Q: The target is glutaredoxin from Eubacteriales.

Target sequence: MSKNVLIYTFETCPYCIRAKRLLSRNNIEFQEVDITNDEDKLNDLEKKTGVGTVPQIFVDGNFIGGCDDLYELYRNKEFPKVFGE

Starting binder: PSEDEEIMEEQIKLVRRKKRALRRAMGSDMPPREIRRRLRMLIRRLETDIKFIRRVFPNDPEVRDRLLRKIEKILREVRELLEEIERRIRSQ

A model of the two together, with the target as the first chain:
Amino acid sequence: MSKNVLIYTFETCPYCIRAKRLLSRNNIEFQEVDITNDEDKLNDLEKKTGVGTVPQIFVDGNFIGGCDDLYELYRNKEFPKVFGE
Amino acid sequence: PSEDEEIMEEQIKLVRRKKRALRRAMGSDMPPREIRRRLRMLIRRLETDIKFIRRVFPNDPEVRDRLLRKIEKILREVRELLEEIERRIRSQ
């Protein structure tokens, strides 16, 4: 069973597109939450994660990082461990 | 074309669509201050696009310059819309 993957995005964000493409290519289902116009949510995320940019990717509620962090996990062959594939 | 080139072409389509929607909103009943806020957000996104293009295509100036020209044209047009909405707000 796959884990619950949540990605916070902005509508016009190339790093968000890049991250979503990598997840999709690896058959990882995810829920996207568009926060383009939700400053309160972005501020809440920054308090929680220390990061004020998108994308922000969570697996079962645990923050795993942004686009660069996702690619690092992929390069290190950690997707099965992280996403339960 | 590379995957990053495809990503930028997709992004360009999205920002063009957003620009056109905001241009139409200039003639609508949307509050001018909300239009201004959205134009400012779009400008920030376009500036991020410029940084992305420069980071991702360091060794392909033909693709980089072509994509930059498209983004910079859109940015110029959005800035013109921002100037117009600022004038409207000031006259109220």

A: All structures and binding effects here are predicted by computation, not measured.

Q: What do the binder substitutions R45I and F52I do? In helix 2, R45 rests on target F10 and T12, and F52 on target P14 and Y15.

A: Predicted stability is about unchanged, so the starting binder remains the working design. The pose shifts, with I45 meeting target T36 and I52 meeting target Y15 and T53. New contacts may offset those lost.

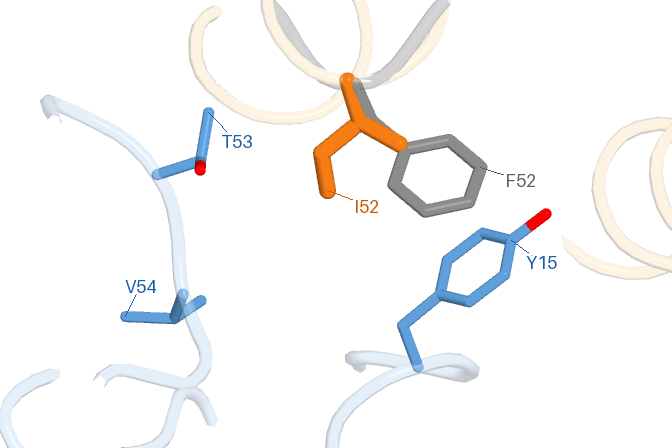
F52I near target Y15, T53 and V54, with the old binder overlaid on the new pose (old side chain gray, new orange, target blue). Here and below, any dashes link polar atoms that lie close in one sampled model; the text counts only contacts that most of the models share.

Q: What about D49Q? In helix 2, D49 only grazes target P14.

A: This step is predicted to stabilize the complex greatly, and it is kept. Q49 lies against target P14 and hydrogen-bonds to the target's T12 backbone. A neutral side chain probably suits this spot better than a charge that is costly to bury.

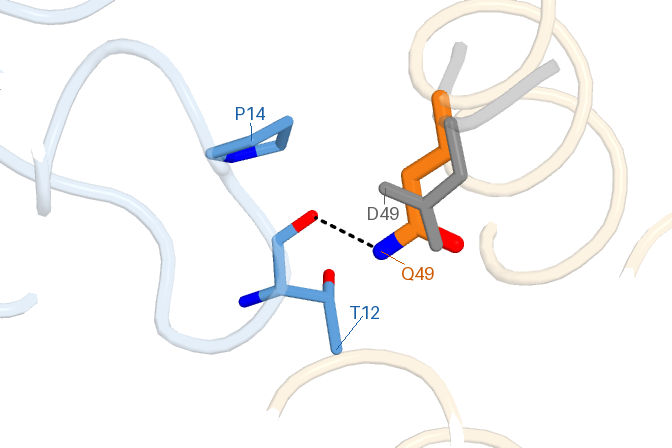
D49Q beside target T12 and P14.

Q: And V15E with R55Q? V15 in helix 1 touches target T12, while R55 in helix 2 forms a salt bridge with target D68.

A: Strong destabilization is predicted, so both are dropped. E15 hydrogen-bonds to target T12 and Q55 to target Y15, which may not repay the lost salt bridge.

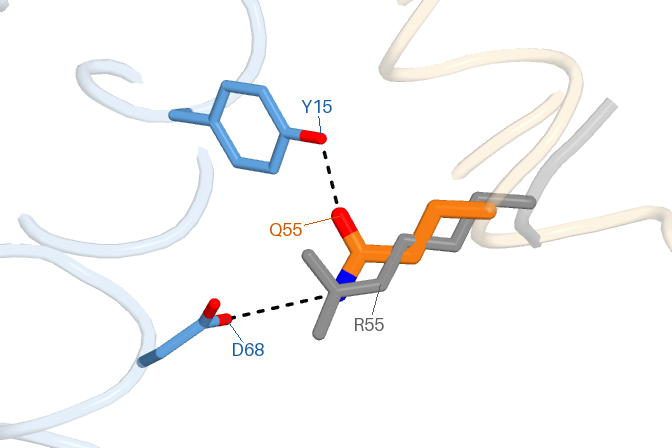
R55Q with target Y15 and D68.

Q: What if those same contacts are changed by V15K and R55K?

A: The pair is predicted to destabilize the complex severely and is discarded. No reliable pose emerges, so contacts cannot explain why.

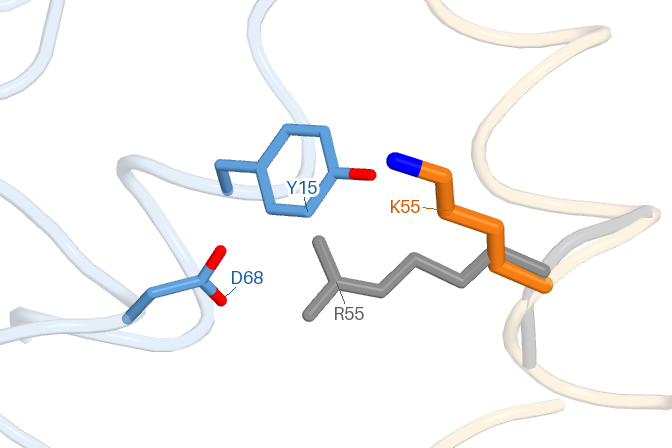
R55K overlaid on the earlier pose, near target Y15 and D68.

Q: How does I7F fare? In helix 1, I7 nestles against target P14, I17 and R18.

A: It greatly destabilizes the modelled complex, so I7 stays. The pose is uncertain, but a rigid ring may be too bulky here.

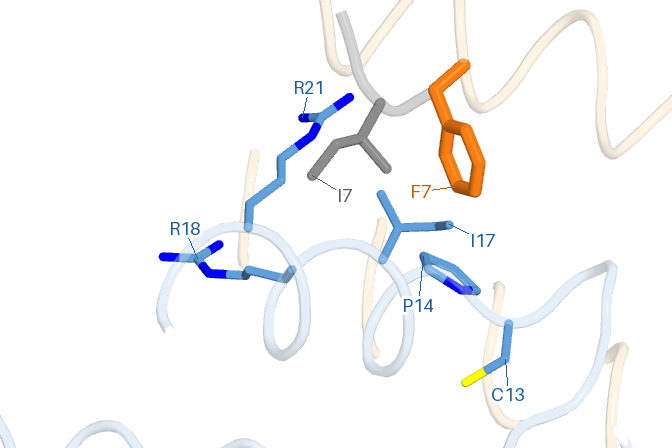
I7F among target C13, P14, I17, R18 and R21.

Q: And F52V? F52 now lies against target P14, Y15 and R18.

A: Predicted stability falls sharply, and F52 is retained. There is no dependable pose, though valine plausibly covers too little of this surface.

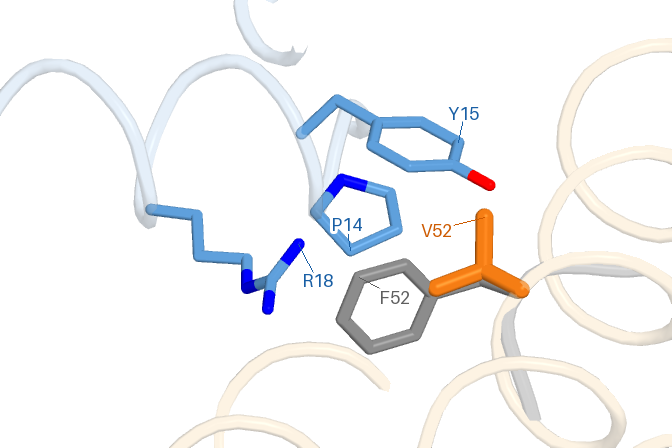
F52V overlaid on the earlier pose, near target P14, Y15 and R18.

Q: What follows from L42F and R45A in helix 2? L42 has no lasting target contact, and R45 rests on target F10 and T12.

A: Together they are predicted to stabilize the complex, and both join the working design. F42 makes no steady contact, A45 just brushes target T12, and binder E3 gains a salt bridge to target R21. Removing the long arginine may ease the fit, but neither substitution is isolated.

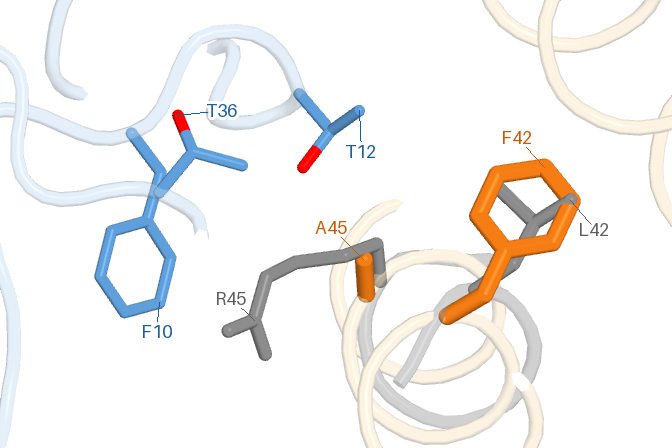
R45A and L42F with target F10, T12 and T36.

Q: What about Q11N, L14Y, R37M and Q49N? In helix 1, Q11 bonds to the target's E11 backbone and touches target T12 and I17, while L14 meets target E11 and T12. In helix 2, R37 grazes target N37 and E39, and Q49 engages target T12 and P14.

A: Predicted stability hardly moves, and none is kept. N11 bonds to the target's C13 backbone, Y14 makes only faint contact, and M37 settles against target N37 and E39. N49 preserves the glutamine's contacts, suggesting that a shorter amide can serve.

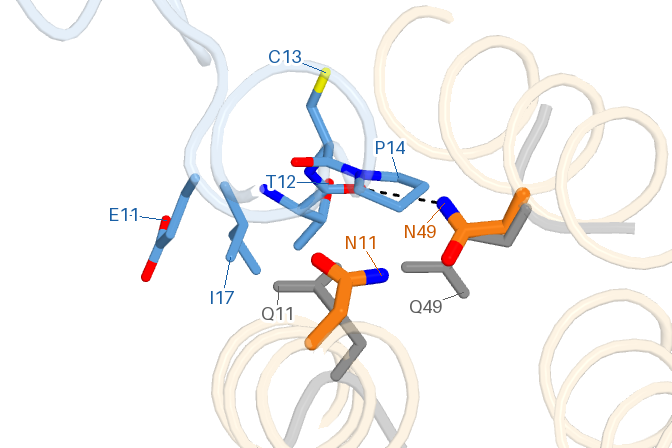
Q11N and Q49N with target E11, T12, C13, P14 and I17.

Q: And F52H, at the ring touching target P14, Y15 and R18?

A: This is predicted to destabilize the complex greatly, so F52 remains. H52 reaches only target P14. A smaller, more polar ring probably covers the patch poorly.

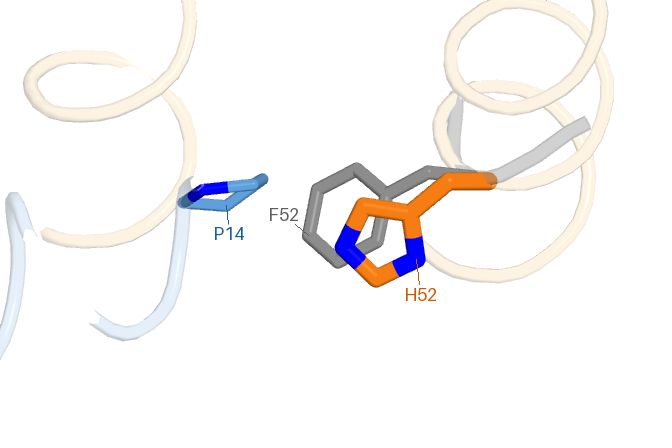
F52H by target P14, with the old binder overlaid on the new pose.

Q: What does I71T do? I71, in helix 3, has no steady target contact.

A: It leaves the modelled complex about as stable and is not adopted. T71 also stays off the interface, which likely explains this.

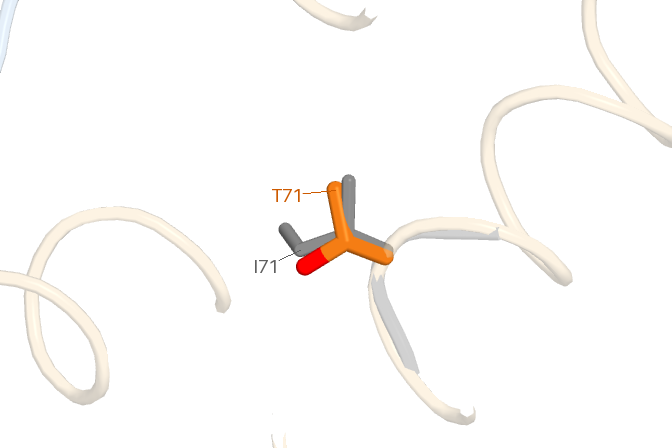
I71T, with no target residue close enough to draw.

Q: How about T48L, Q49M, V56A and R90A? In helix 2, T48 grazes target Y15, Q49 engages target T12 and P14, and V56 grazes target R18. R90 in helix 3 has no regular target partner.

A: The step is predicted to stabilize the complex, and all four carry forward. L48 packs against target Y15 and V54, and M49 against target T12 and P14, while A56 and A90 remain peripheral. Added nonpolar contact may outweigh the lost backbone hydrogen bond at binder position 49, though the credit cannot be divided.

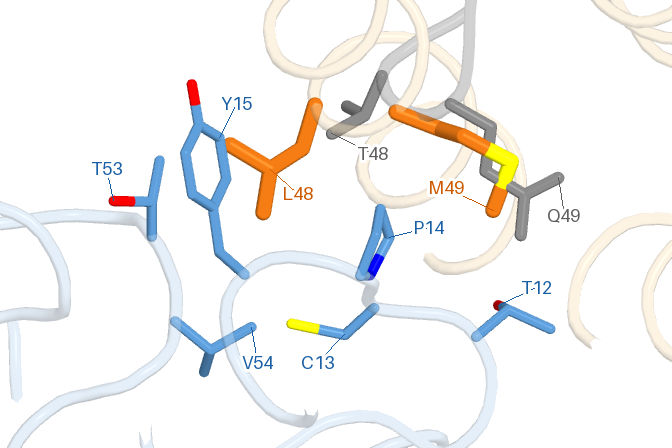
Q49M and T48L with target T12, C13, P14, Y15, T53 and V54.

Q: And R44V with F52I? R44 in helix 2 forms a salt bridge with target E39 and touches target L42, while F52 covers target P14, Y15 and R18.

A: Severe destabilization is predicted, and neither is kept. V44 touches target F10 without the bridge, I52 misses target R18, and binder L48 loses its packing. Since F52I appeared in an earlier neutral step, the lost bridge or the changed surroundings may matter.

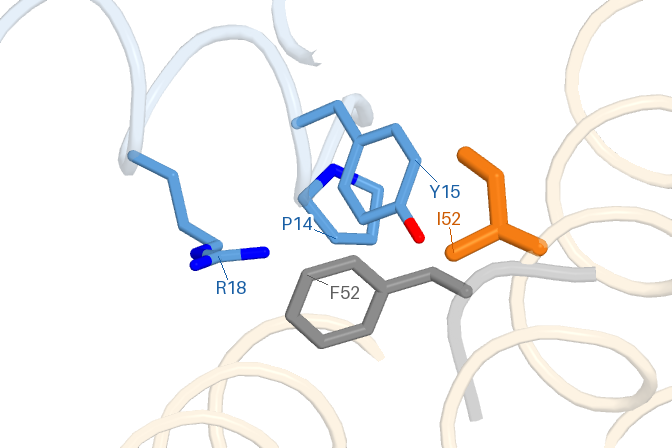
F52I with target P14, Y15 and R18.

Q: What about K18D, F42Y, R44A and R55N? K18 in helix 1 pairs with target E11, R44 with target E39 and R55 with target D68, while F42 now brushes target T12.

A: They are predicted to destabilize the complex and are set aside. D18 hydrogen-bonds to target T12, while the others make little or no contact. Losing those salt bridges probably costs more than binder R17 recovers by pairing with target E11.

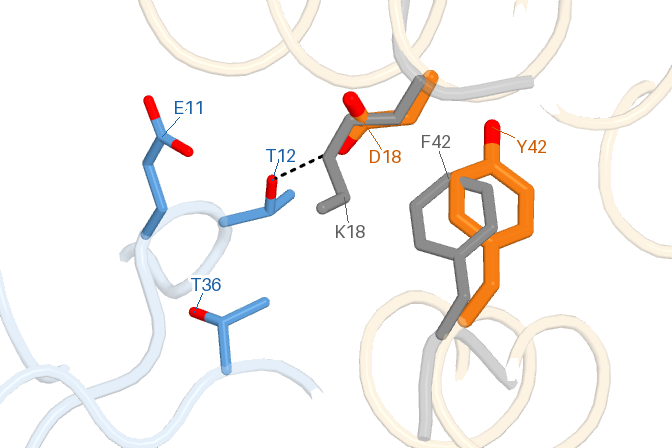
K18D and F42Y with target E11, T12 and T36.

Q: And L14N, K18N, F42A and A56V? L14 and K18 both contact target E11 and T12, F42 skims target T12, and A56 skims target R18.

A: The modelled complex is greatly destabilized, so the working design stands. N14 barely reaches the target, and the others make no lasting contact. Lost packing and charge pairing around target E11 may be responsible.

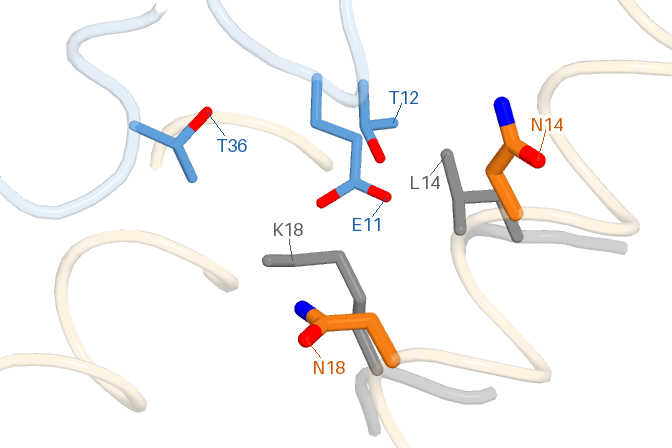
L14N and K18N with target E11, T12 and T36.

Q: What happens with N59D? N59 sits in a loop without steady target contact.

A: The prediction is essentially neutral, and N59 stays. Binder R44 gains a hydrogen bond to the target's G52 backbone, but D59 finds no partner, so its charge probably matters little.

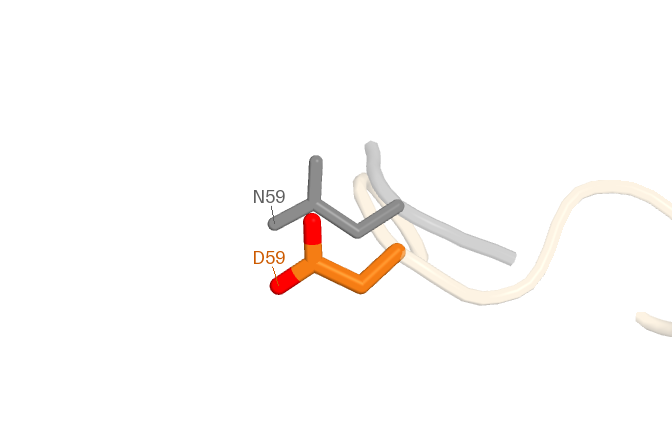
N59D, with no target residue near enough to show.

Q: How do A25L and M41V fare? A25 in helix 1 is off the interface, and M41 in helix 2 lies against target F10, E39 and L42.

A: They are predicted to destabilize the complex strongly and are dropped. L25 stays out of contact, while V41 touches target F10 and T36. Valine may lack the reach for target E39 and L42, although an effect of A25L cannot be excluded.

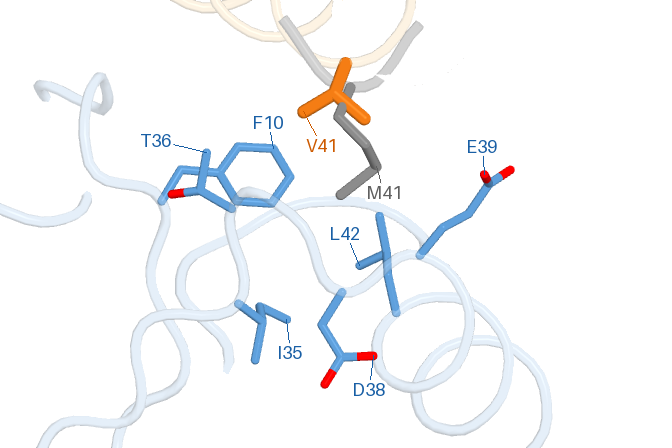
M41V with target F10, I35, T36, D38, E39 and L42.

Q: What about Q11R, L14D, A45Q and F52Y? Q11 bonds to the target backbone at E11 and C13, and L14 touches target E11 and T12. A45 meets target F10, and F52 covers target P14, Y15 and R18.

A: A large destabilization is predicted, so none is adopted. Y52 keeps the ring's contacts and Q45 adds a hydrogen bond to target T12, but R11 loses the bond to target C13 and D14 only grazes target T12. Repulsion between D14 and target E11 may contribute.

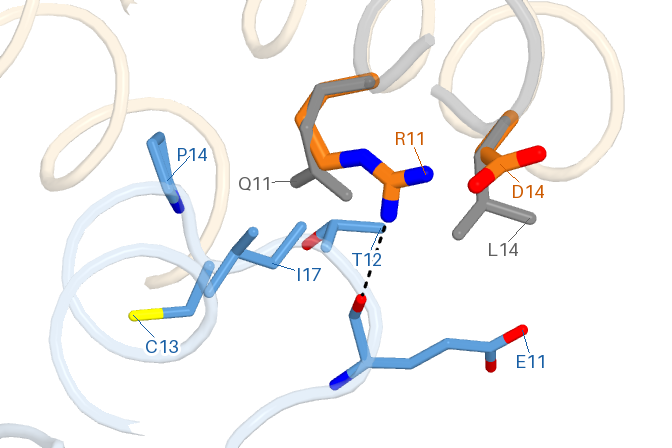
Q11R and L14D with target E11, T12, C13, P14 and I17.

Q: Which design is best overall?

A: The working design, carrying L42F, R45A, T48L, D49M (by way of Q49), V56A and R90A, is predicted to form a far more stable complex than the starting binder.

Final sequence: PSEDEEIMEEQIKLVRRKKRALRRAMGSDMPPREIRRRLRMFIRALELMIKFIRRAFPNDPEVRDRLLRKIEKILREVRELLEEIERRIASQ

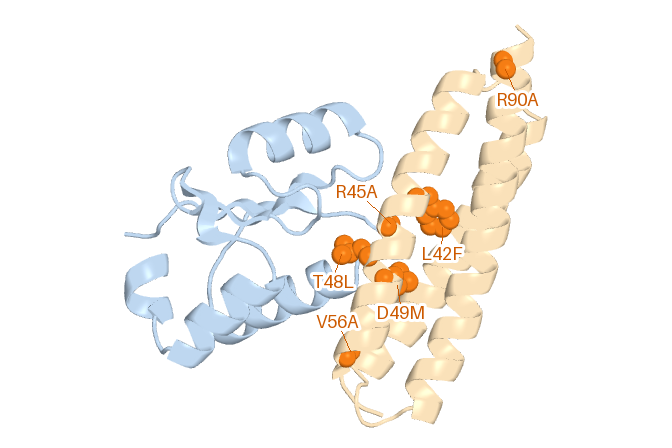
The final complex, with the target pale blue, the binder pale orange and side chains that differ from the start as orange spheres.

Q: What does this target want from a binder?

A: The predictions favor nonpolar cover around target P14 and Y15, supplied by aliphatic I7 and L48, flexible M49 and aromatic F52. Nearby, they favor a long M41 and a small A45 against target F10, an amide at binder position 11 for the target backbone, and L14 against target E11 and T12. Around this core, binder K18, R44 and R55 pair with target E11, E39 and D68, while acidic E3 and D4 face target R18, R21 and R25.

They disfavor phenylalanine at binder position 7, aspartate at 49, and valine or histidine at 52. Shortening M41, putting a small polar residue at 14 or removing the salt bridges also looks unfavorable, though that evidence comes only from combined substitutions.